The starting design is a 77-residue minibinder that lays a four-stranded sheet and one helix against its target, a Phage-Barnase-EndoU-ColicinE5/D-RelE like nuclease 3 domain-containing protein from Chloroflexota.

Target sequence, possibly a single domain: MEAKPRYYVNDLANLTEPHHVLLIGSICPEWVAGIADLTADNLELVLTQPRLQYIRSKADGRIRFLDLALQAVLDPDEVHRNRHPNNAIFYKRLGPRGYLKVVVWLQREKTDRQHSIGDFYPRDAVRVERARGAMLVWRKA

Starting binder sequence: DLEVEIDDAADPEELLRRVLARAVELKRRRPRKTEVFLPVTGSDGREYVAFVVFSRSGDAELSAIRRVRVFPVDVER

Predicted structure:
Amino acid sequence: MEAKPRYYVNDLANLTEPHHVLLIGSICPEWVAGIADLTADNLELVLTQPRLQYIRSKADGRIRFLDLALQAVLDPDEVHRNRHPNNAIFYKRLGPRGYLKVVVWLQREKTDRQHSIGDFYPRDAVRVERARGAMLVWRKA
Amino acid sequence: DLEVEIDDAADPEELLRRVLARAVELKRRRPRKTEVFLPVTGSDGREYVAFVVFSRSGDAELSAIRRVRVFPVDVER
Repeated sequence: MEAKPRYYVNDLANLTEPHHVLLIGSICPEWVAGIADLTADNLELVLTQPRLQYIRSKADGRIRFLDLALQAVLDPDEVHRNRHPNNAIFYKRLGPRGYLKVVVWLQREKTDRQHSIGDFYPRDAVRVERARGAMLVWRKA
Repeated sequence: DLEVEIDDAADPEELLRRVLARAVELKRRRPRKTEVFLPVTGSDGREYVAFVVFSRSGDAELSAIRRVRVFPVDVER
């Protein structure tokens, strides 16, 4: 039984097959140091085709925030942990009362898999602010 | 009693009507959720996000909505 190896595409329009990935960029290790100690050879962050399709399928239209989600993981306002030890939650300000929440699945050890966006959606700023005491690991100055 | 906060809208009554109608639709698809979110474009062409809270035992109908907060968003260039 063979799985196709991952194939990098250069454009969202080409993210069409289950083994395709779109390279977003590199995770800054300092942003996630409270969650995982990433090495310099294990920093790639991708969007996989299956996750793009999952996000597109949501009736609430969260896909309209895709471009902001890609920006958020490269320039977050704050990063939180959650109950899943391999998740990093990137928050980017979304207007006066909200954040865009981006769930990133971390790969603690270098493998043939990159770190991946798992999901994103808007979050009320009050909920983000209340979670800081327990969950905050990094916040932009 | 419904609590409504709508920030910086040119036509807040129309925006609210759009939000409430869409929130009921989303609640119907996921009846166990008590809170829904939705992006919405206002008649002024601006983008907003709404957070809508239903009563815990409420059905997918307007009378079950307890709180609405709507604010403009910067979809940055």

On the binder's sheet, Phe37, Pro39 and Val49 cover a surface formed by target residues Asp60 to Phe65, Tyr121 and Pro122. Binder Phe51 lies along the target strand from Pro122 to Asp124, and binder Phe71 meets the target turn from Gly95 to Gly98. The binder's helix rests beside target Ala59. Salt bridges join binder Glu5 and Asp7 to target Arg97, Glu35 to target Arg127, Glu47 to target Arg64, and Arg69 to target Asp124.

All structures and binding outcomes here come from computation, not measurement. Each mutant is compared with the baseline, the best design up to that point, and substitutions always refer to the binder.

## P39V and P72L

The P39V/P72L mutant's predicted affinity is higher than that of the starting design. Val39, in strand 2, keeps proline's contacts with target Gly61, Arg64 and Phe65 and adds a backbone hydrogen bond to target Asp60. Unlike proline, valine has a backbone NH and suits a strand, which may explain the gain. Leu72 only grazes the target, but binder Asp74 gains a backbone hydrogen bond to target Leu94, so either substitution could contribute. Both enter the baseline.

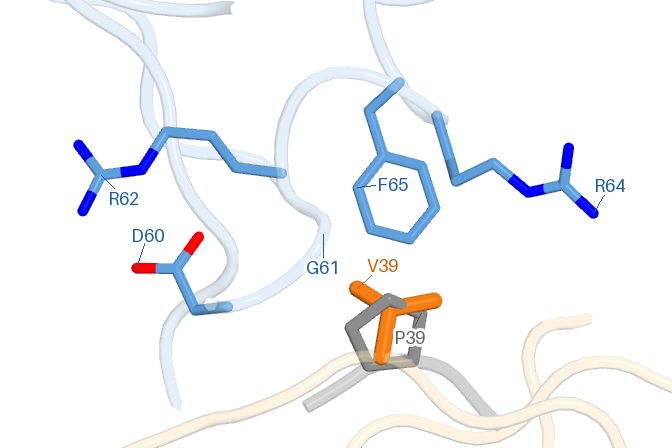
P39V beside target Asp60, Gly61, Arg62, Arg64 and Phe65, with the old side chain gray, the new one orange and target residues blue. In every panel, a dashed line is a polar contact in that particular model; the text counts only contacts that most of the models share.

## E5V, E35S and E47F

With E5V, E35S and E47F, computed affinity roughly matches the baseline, which is retained. The substitutions remove salt bridges to target Arg97, Arg127 and Arg64, respectively. Phe47 lies against Arg64 instead, and binder Asp7 gains contact with Arg97. Either these charge pairs contribute little, or the new packing offsets their loss.

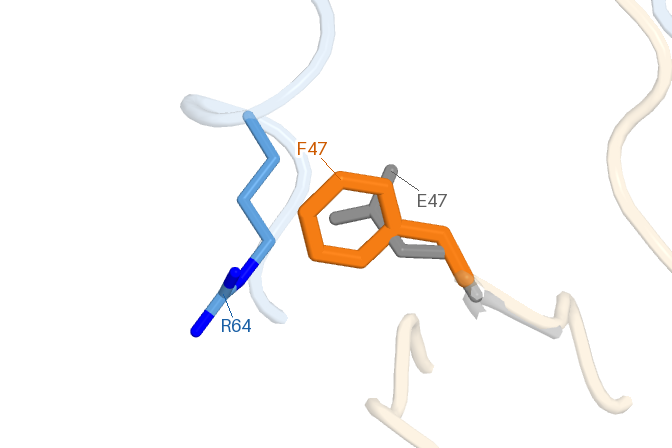
E47F beside target Arg64.

## V39F and V49W

Introduced into the baseline, V39F and V49W produce a large loss in predicted binding. The two valines sit on neighboring strands, and both touch target Phe65. The mutant has no reliable modelled pose, but a reasonable inference is that this space cannot hold two large aromatic rings.

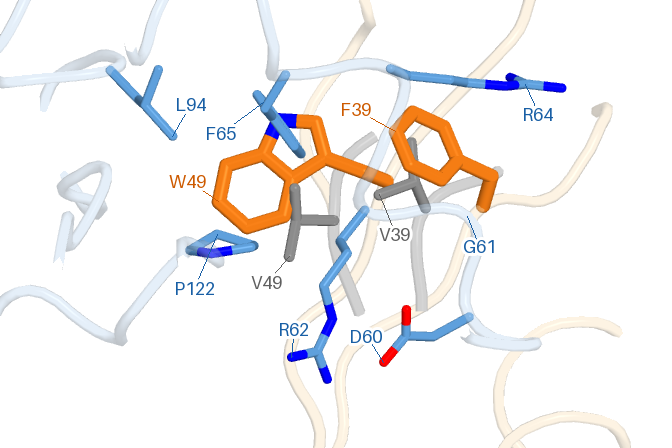
V39F and V49W with target Asp60, Gly61, Arg62, Arg64, Phe65, Leu94 and Pro122.

## V49Q and F51W

The V49Q/F51W mutant is expected to bind far more weakly than the baseline, and its placement is uncertain. Glutamine brings a polar amide to the spot where valine meets target Phe65 and Pro122, while tryptophan enlarges the ring lying along target Pro122 to Asp124. Either could upset the fit of strand 3.

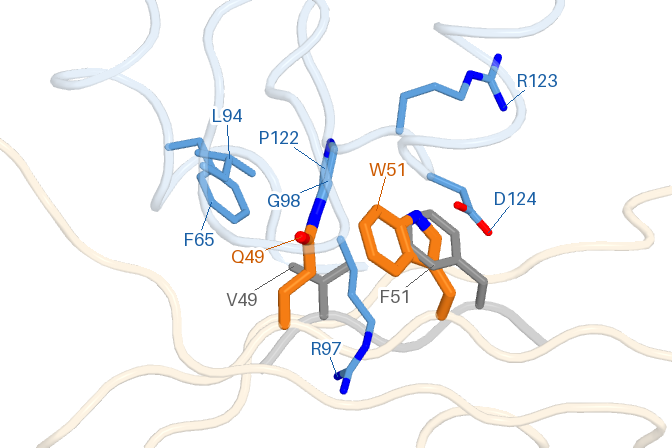
V49Q and F51W near target Phe65, Arg97 and Pro122 to Asp124.

## V49N and F71T

For V49N with F71T, predicted affinity falls far below the baseline, with no trustworthy pose. Asparagine again makes position 49 polar, and threonine removes the strand 4 ring that reaches target Arg97 and Asp124. Lost nonpolar contact at one or both sites is a plausible cause.

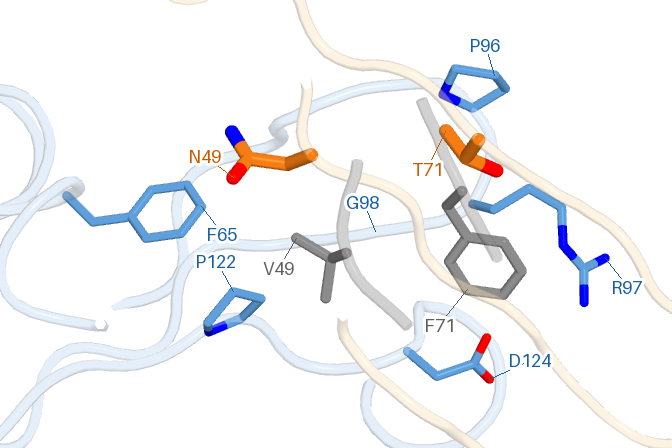
V49N and F71T near target Phe65, Arg97, Pro122 and Asp124.

## V70G and F71W

Together, V70G and F71W sharply reduce modelled binding and leave the complex poorly defined. Binder Val70 has no consistent target contact, but a flexible glycine could loosen strand 4. Tryptophan preserves aromatic character at position 71, yet may be too large beside target Arg97.

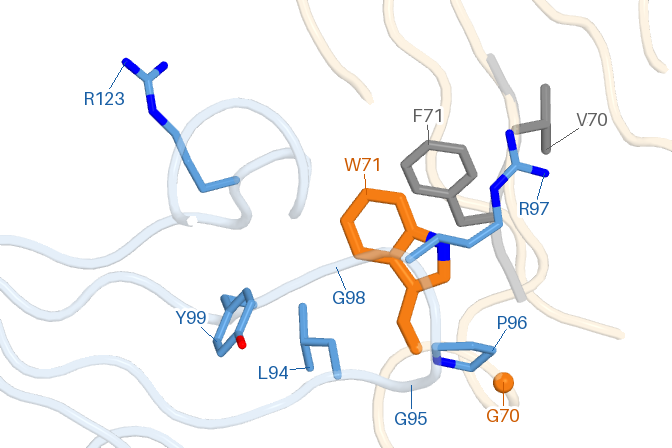
V70G and F71W, laid onto the baseline pose, near target Leu94 to Tyr99 and Arg123.

## E5W, R22V and F71D

The E5W/R22V/F71D mutant has a much lower predicted affinity than the baseline. Tryptophan cannot keep the salt bridge to target Arg97, nor valine the side-chain hydrogen bond from the helix to the backbone of target Ala59. Aspartate replaces a ring with a negative charge near target Asp124. No dependable pose emerges to distinguish these effects.

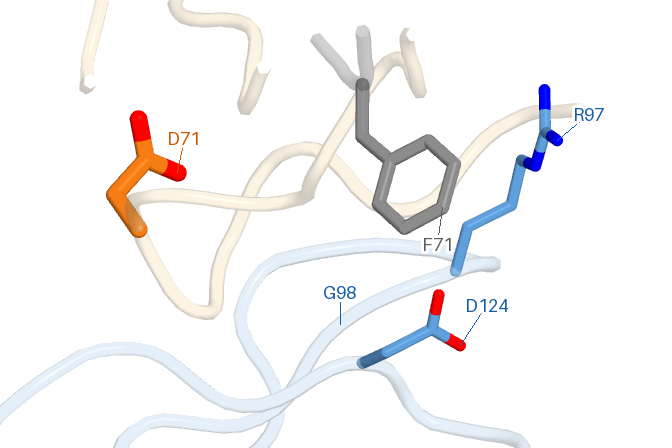
F71D, laid onto the baseline pose, with target Arg97, Gly98 and Asp124.

## F37R, V39Y and F71W

With F37R, V39Y and F71W, computed affinity drops steeply, and the binder cannot be placed with confidence. Phe37 normally contacts target Asp60, Arg62, Tyr121 and Pro122. Arginine there might pair with Asp60, but would also approach the positive Arg62. The larger rings at binder positions 39 and 71 may add crowding.

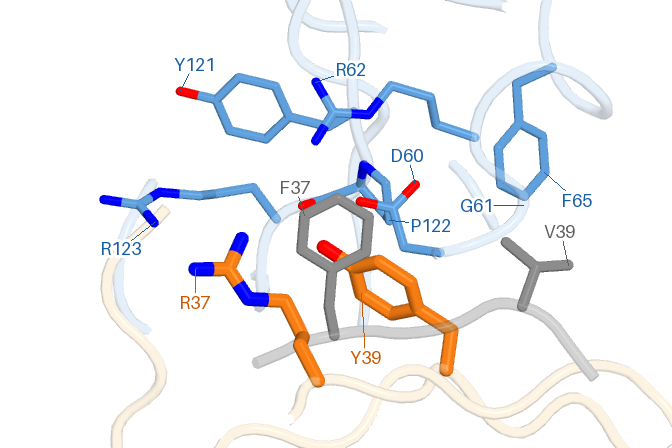
F37R and V39Y, laid onto the baseline pose, near target Asp60 to Arg62, Phe65 and Tyr121 to Arg123.

## L20R, S43D and E76P

Introduced into the baseline, L20R, S43D and E76P produce a gain in predicted binding. Position 20, in the helix, and position 43, in a loop, have no lasting target contact before or after, and Pro76 only brushes target Arg64. Elsewhere, binder Phe71 regains contact with target Gly95 and Pro96. The effect may be indirect, since the substituted residues' contacts do not explain it. All three are carried into the new baseline.

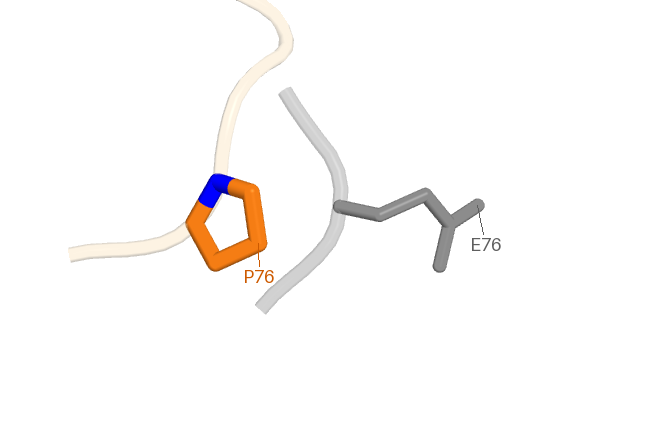
E76P, with the old binder laid onto the new pose and no target residue close enough to be drawn.

## E35Q, F51L and D74G

The E35Q/F51L/D74G mutant is predicted to bind much less tightly than the baseline and lacks a credible pose. Glutamine removes the charge paired with target Arg127, and glycine frees a loop near target Leu94. Because an earlier mutant tolerates losing that salt bridge, suspicion falls more on the loosened loop or on leucine, which lacks the flat face that Phe51 presents to the target.

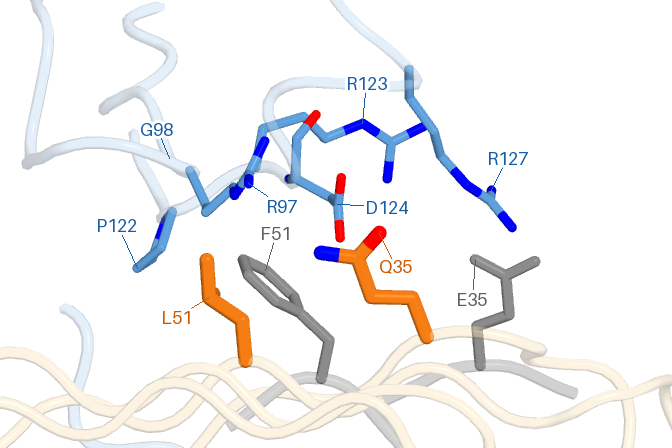
E35Q and F51L near target Arg97, Pro122 to Asp124 and Arg127.

## R30W and L72I

For R30W with L72I, expected affinity is about level with the baseline, so neither is kept. Tryptophan removes a positive charge near target Lys58 but only skims target Ala59. Ile72, like leucine, makes glancing contact around target Pro96. Binder Arg29 and Phe71 meanwhile give up some packing, which may cancel any relief of repulsion.

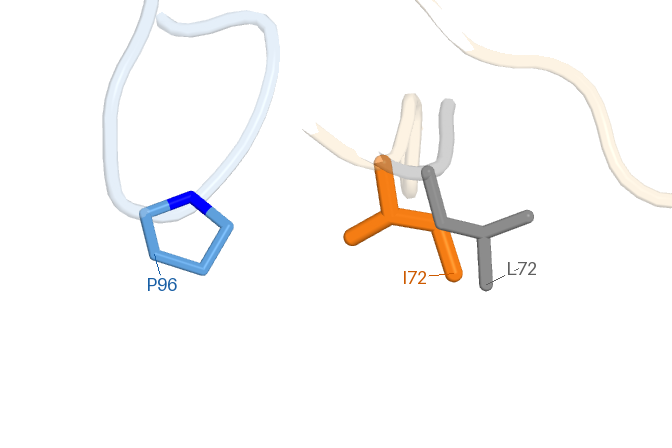
L72I beside target Pro96.

## E5P, L38N and F51I

Combining E5P, L38N and F51I causes a large loss in computed binding. Ile51 still touches target Pro122 and Asp124 but misses Arg123 between them. Both binder Pro5 and Asp7 now lack a salt bridge to target Arg97, while Asn38, like leucine, scarcely reaches target Asp60. Proline and asparagine also suit strands poorly, so a weakened sheet may compound the lost contacts.

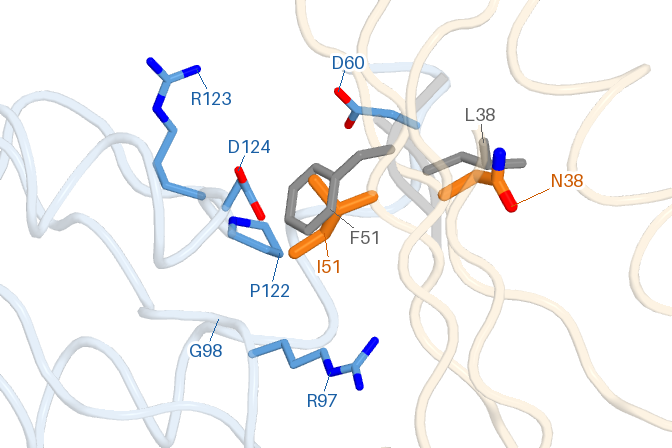
L38N and F51I near target Asp60, Arg97 and Pro122 to Asp124.

## E35W, E47F and F71E

The E35W/E47F/F71E mutant's predicted affinity is far lower than the baseline's, and its pose is unresolved. E47F and loss of the Glu35 charge both appear in an earlier neutral mutant. The likelier causes are the bulk of Trp35 or the charge of Glu71, which replaces a ring spanning target Leu94 to Gly98.

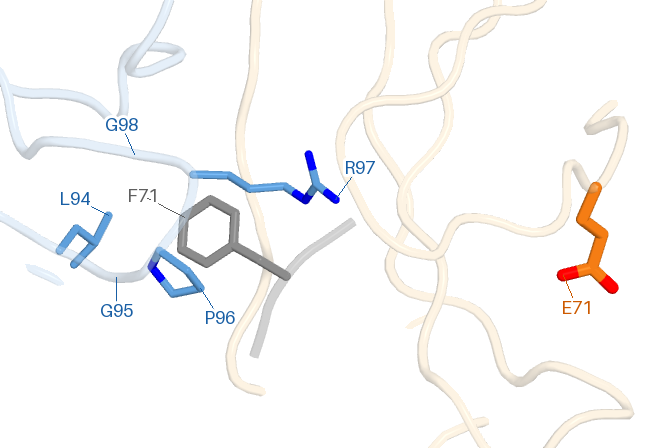
F71E, laid onto the baseline pose, with target Leu94 to Gly98.

## E35M and F37A

With E35M and F37A, modelled affinity decreases greatly, and no convincing complex forms. Methionine cannot form the salt bridge to target Arg127, but alanine probably matters more. Its methyl group would leave unfilled the space that Phe37 occupies among target Asp60, Arg62, Tyr121 and Pro122.

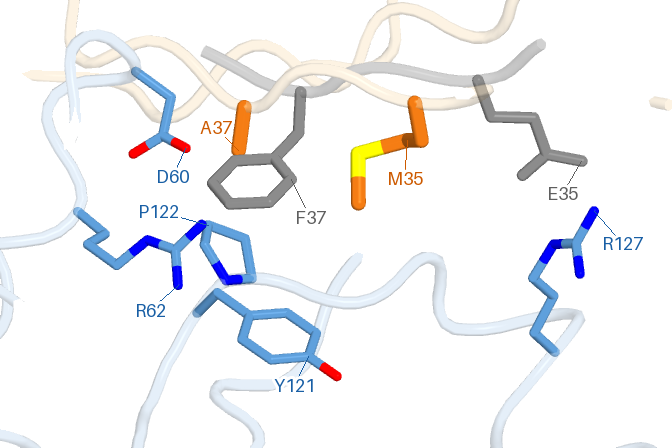
E35M and F37A, laid onto the baseline pose, with target Asp60, Arg62, Tyr121, Pro122 and Arg127.

## F37Y, L38V and D74L

Introduced together, F37Y, L38V and D74L strongly weaken predicted binding. Tyr37 gains a hydrogen bond to target Asp60 but no longer rests against target Arg62, and binder Val39 loses its backbone hydrogen bond to Asp60. Positions 38 and 74 lose only marginal contacts. The added hydroxyl may displace strand 2, although the neighboring L38V could do so too.

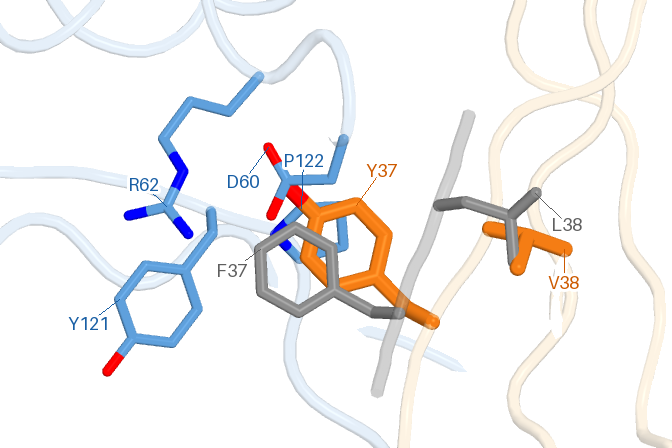
F37Y and L38V with target Asp60, Arg62, Tyr121 and Pro122.

## E5Q, F37L and E47Y

The E5Q/F37L/E47Y mutant is expected to have much lower affinity than the baseline. Gln5 and Tyr47 still touch target Arg97 and Arg64, but without salt bridges. Leu37 keeps target Asp60 and Pro122 while losing Arg62 and Tyr121. Since an earlier mutant tolerates uncharged residues at positions 5 and 47, the missing ring is the leading suspect.

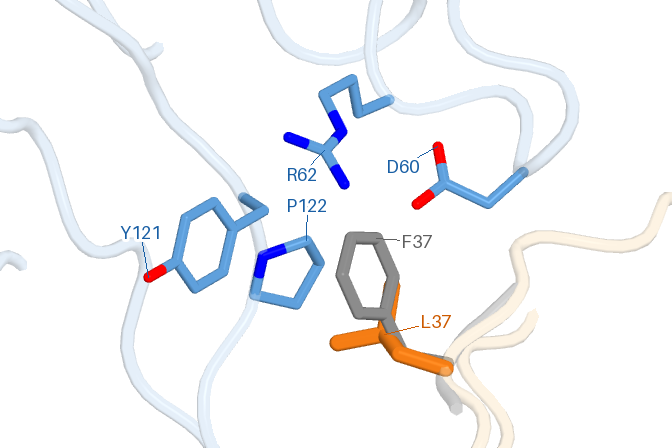
F37L with target Asp60, Arg62, Tyr121 and Pro122.

## D7W, F37Y and P76V

For D7W, F37Y and P76V, computed affinity lies far below the baseline. Trp7 trades a salt bridge with target Arg97 for packing, and Val76 loses a faint contact with target Arg64. Tyr37 now hydrogen-bonds to target Arg62 in place of packing against it. In neither tyrosine mutant does the new hydrogen bond preserve predicted binding, though other substitutions may share responsibility.

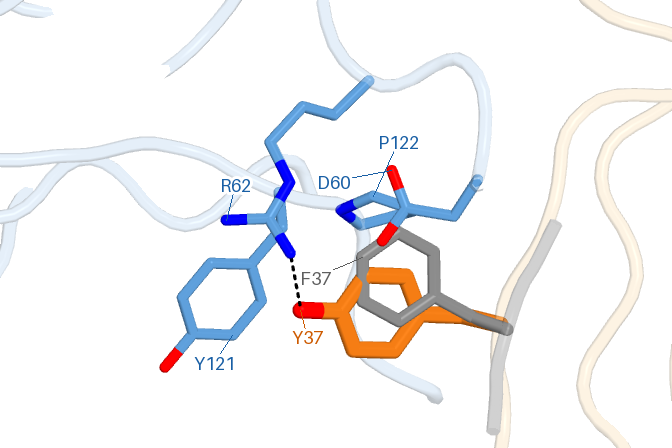
F37Y with target Asp60, Arg62, Tyr121 and Pro122.

## E35D and F51S

E35D and F51S together produce a large loss in predicted binding. Asp35 retains the salt bridge to target Arg127, whereas Ser51 gives up the broad contact with target Pro122 to Asp124 and only grazes the last of these. The binder shifts, and its Val39 leaves target Arg64. This suggests that the Phe51 ring helps seat the whole sheet.

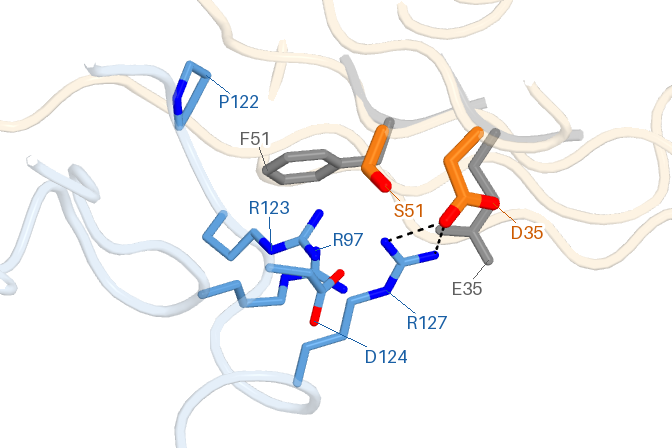
E35D and F51S with target Arg97, Pro122 to Asp124 and Arg127.

## E35Q, V39I and F71L

The E35Q/V39I/F71L mutant's modelled affinity is far lower than the baseline's. The binder moves: Gln35 leaves target Arg127 for Asp124, Ile39 keeps only target Arg64, and Leu71 abandons the target turn for target Leu70. The helix also loses its hold on target Ala59. Shape, beyond hydrophobicity alone, appears to matter at position 39, position 71 or both.

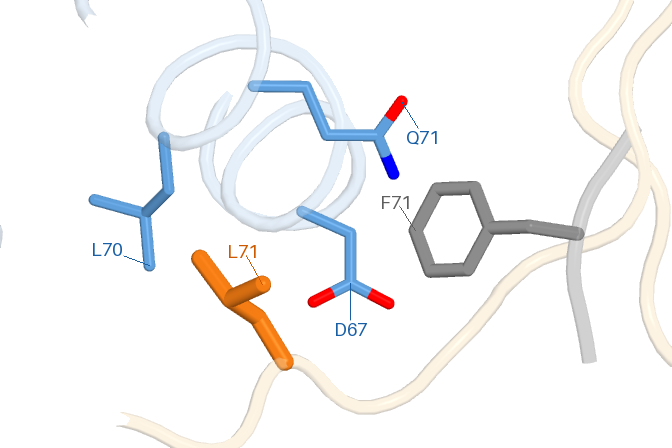
F71L, with the old binder laid onto the new pose, near target Asp67, Leu70 and Gln71.

## What the target favors

The best design carries L20R, P39V, S43D, P72L and E76P. Its interface is modelled with confidence, and its predicted binding is far better than that of the starting design.

Final binder sequence: DLEVEIDDAADPEELLRRVRARAVELKRRRPRKTEVFLVVTGDDGREYVAFVVFSRSGDAELSAIRRVRVFLVDVPR

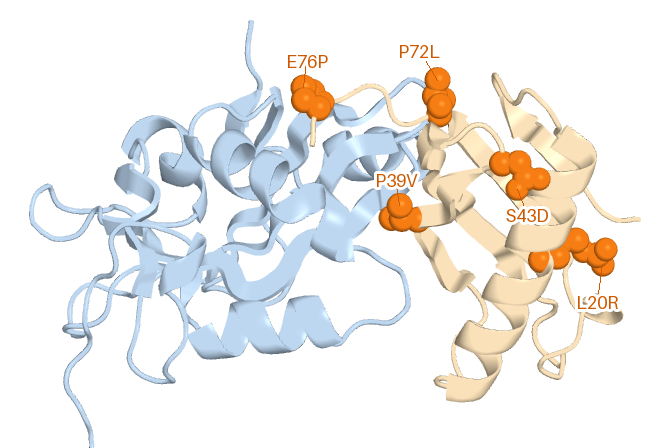
The whole final complex, with the target pale blue, the binder pale orange and side chains that differ from the start as orange spheres.

Because every mutant combines substitutions, preferences at single positions remain inferences. The predictions favor three phenylalanines on the binder: Phe37 between target Arg62 and Tyr121, Phe51 along target Pro122 to Asp124, and Phe71 over target Leu94 to Gly98. Every mutant that replaces one fares far worse, even with another aromatic residue. Beside target Phe65, the predictions favor small, nonpolar valines at binder positions 39 and 49, with the backbone of position 39 able to hydrogen-bond to target Asp60.

The rim appears more forgiving. Acidic binder residues complement target Arg64, Arg97 and Arg127, but those at positions 5, 35 and 47 can be replaced together with little predicted change. The models argue against enlarging the central valines, putting polar groups in place of the nonpolar core, or trading a well-seated ring's packing for a side-chain hydrogen bond. They favor keeping that core intact while refining the backbone and the positions around it.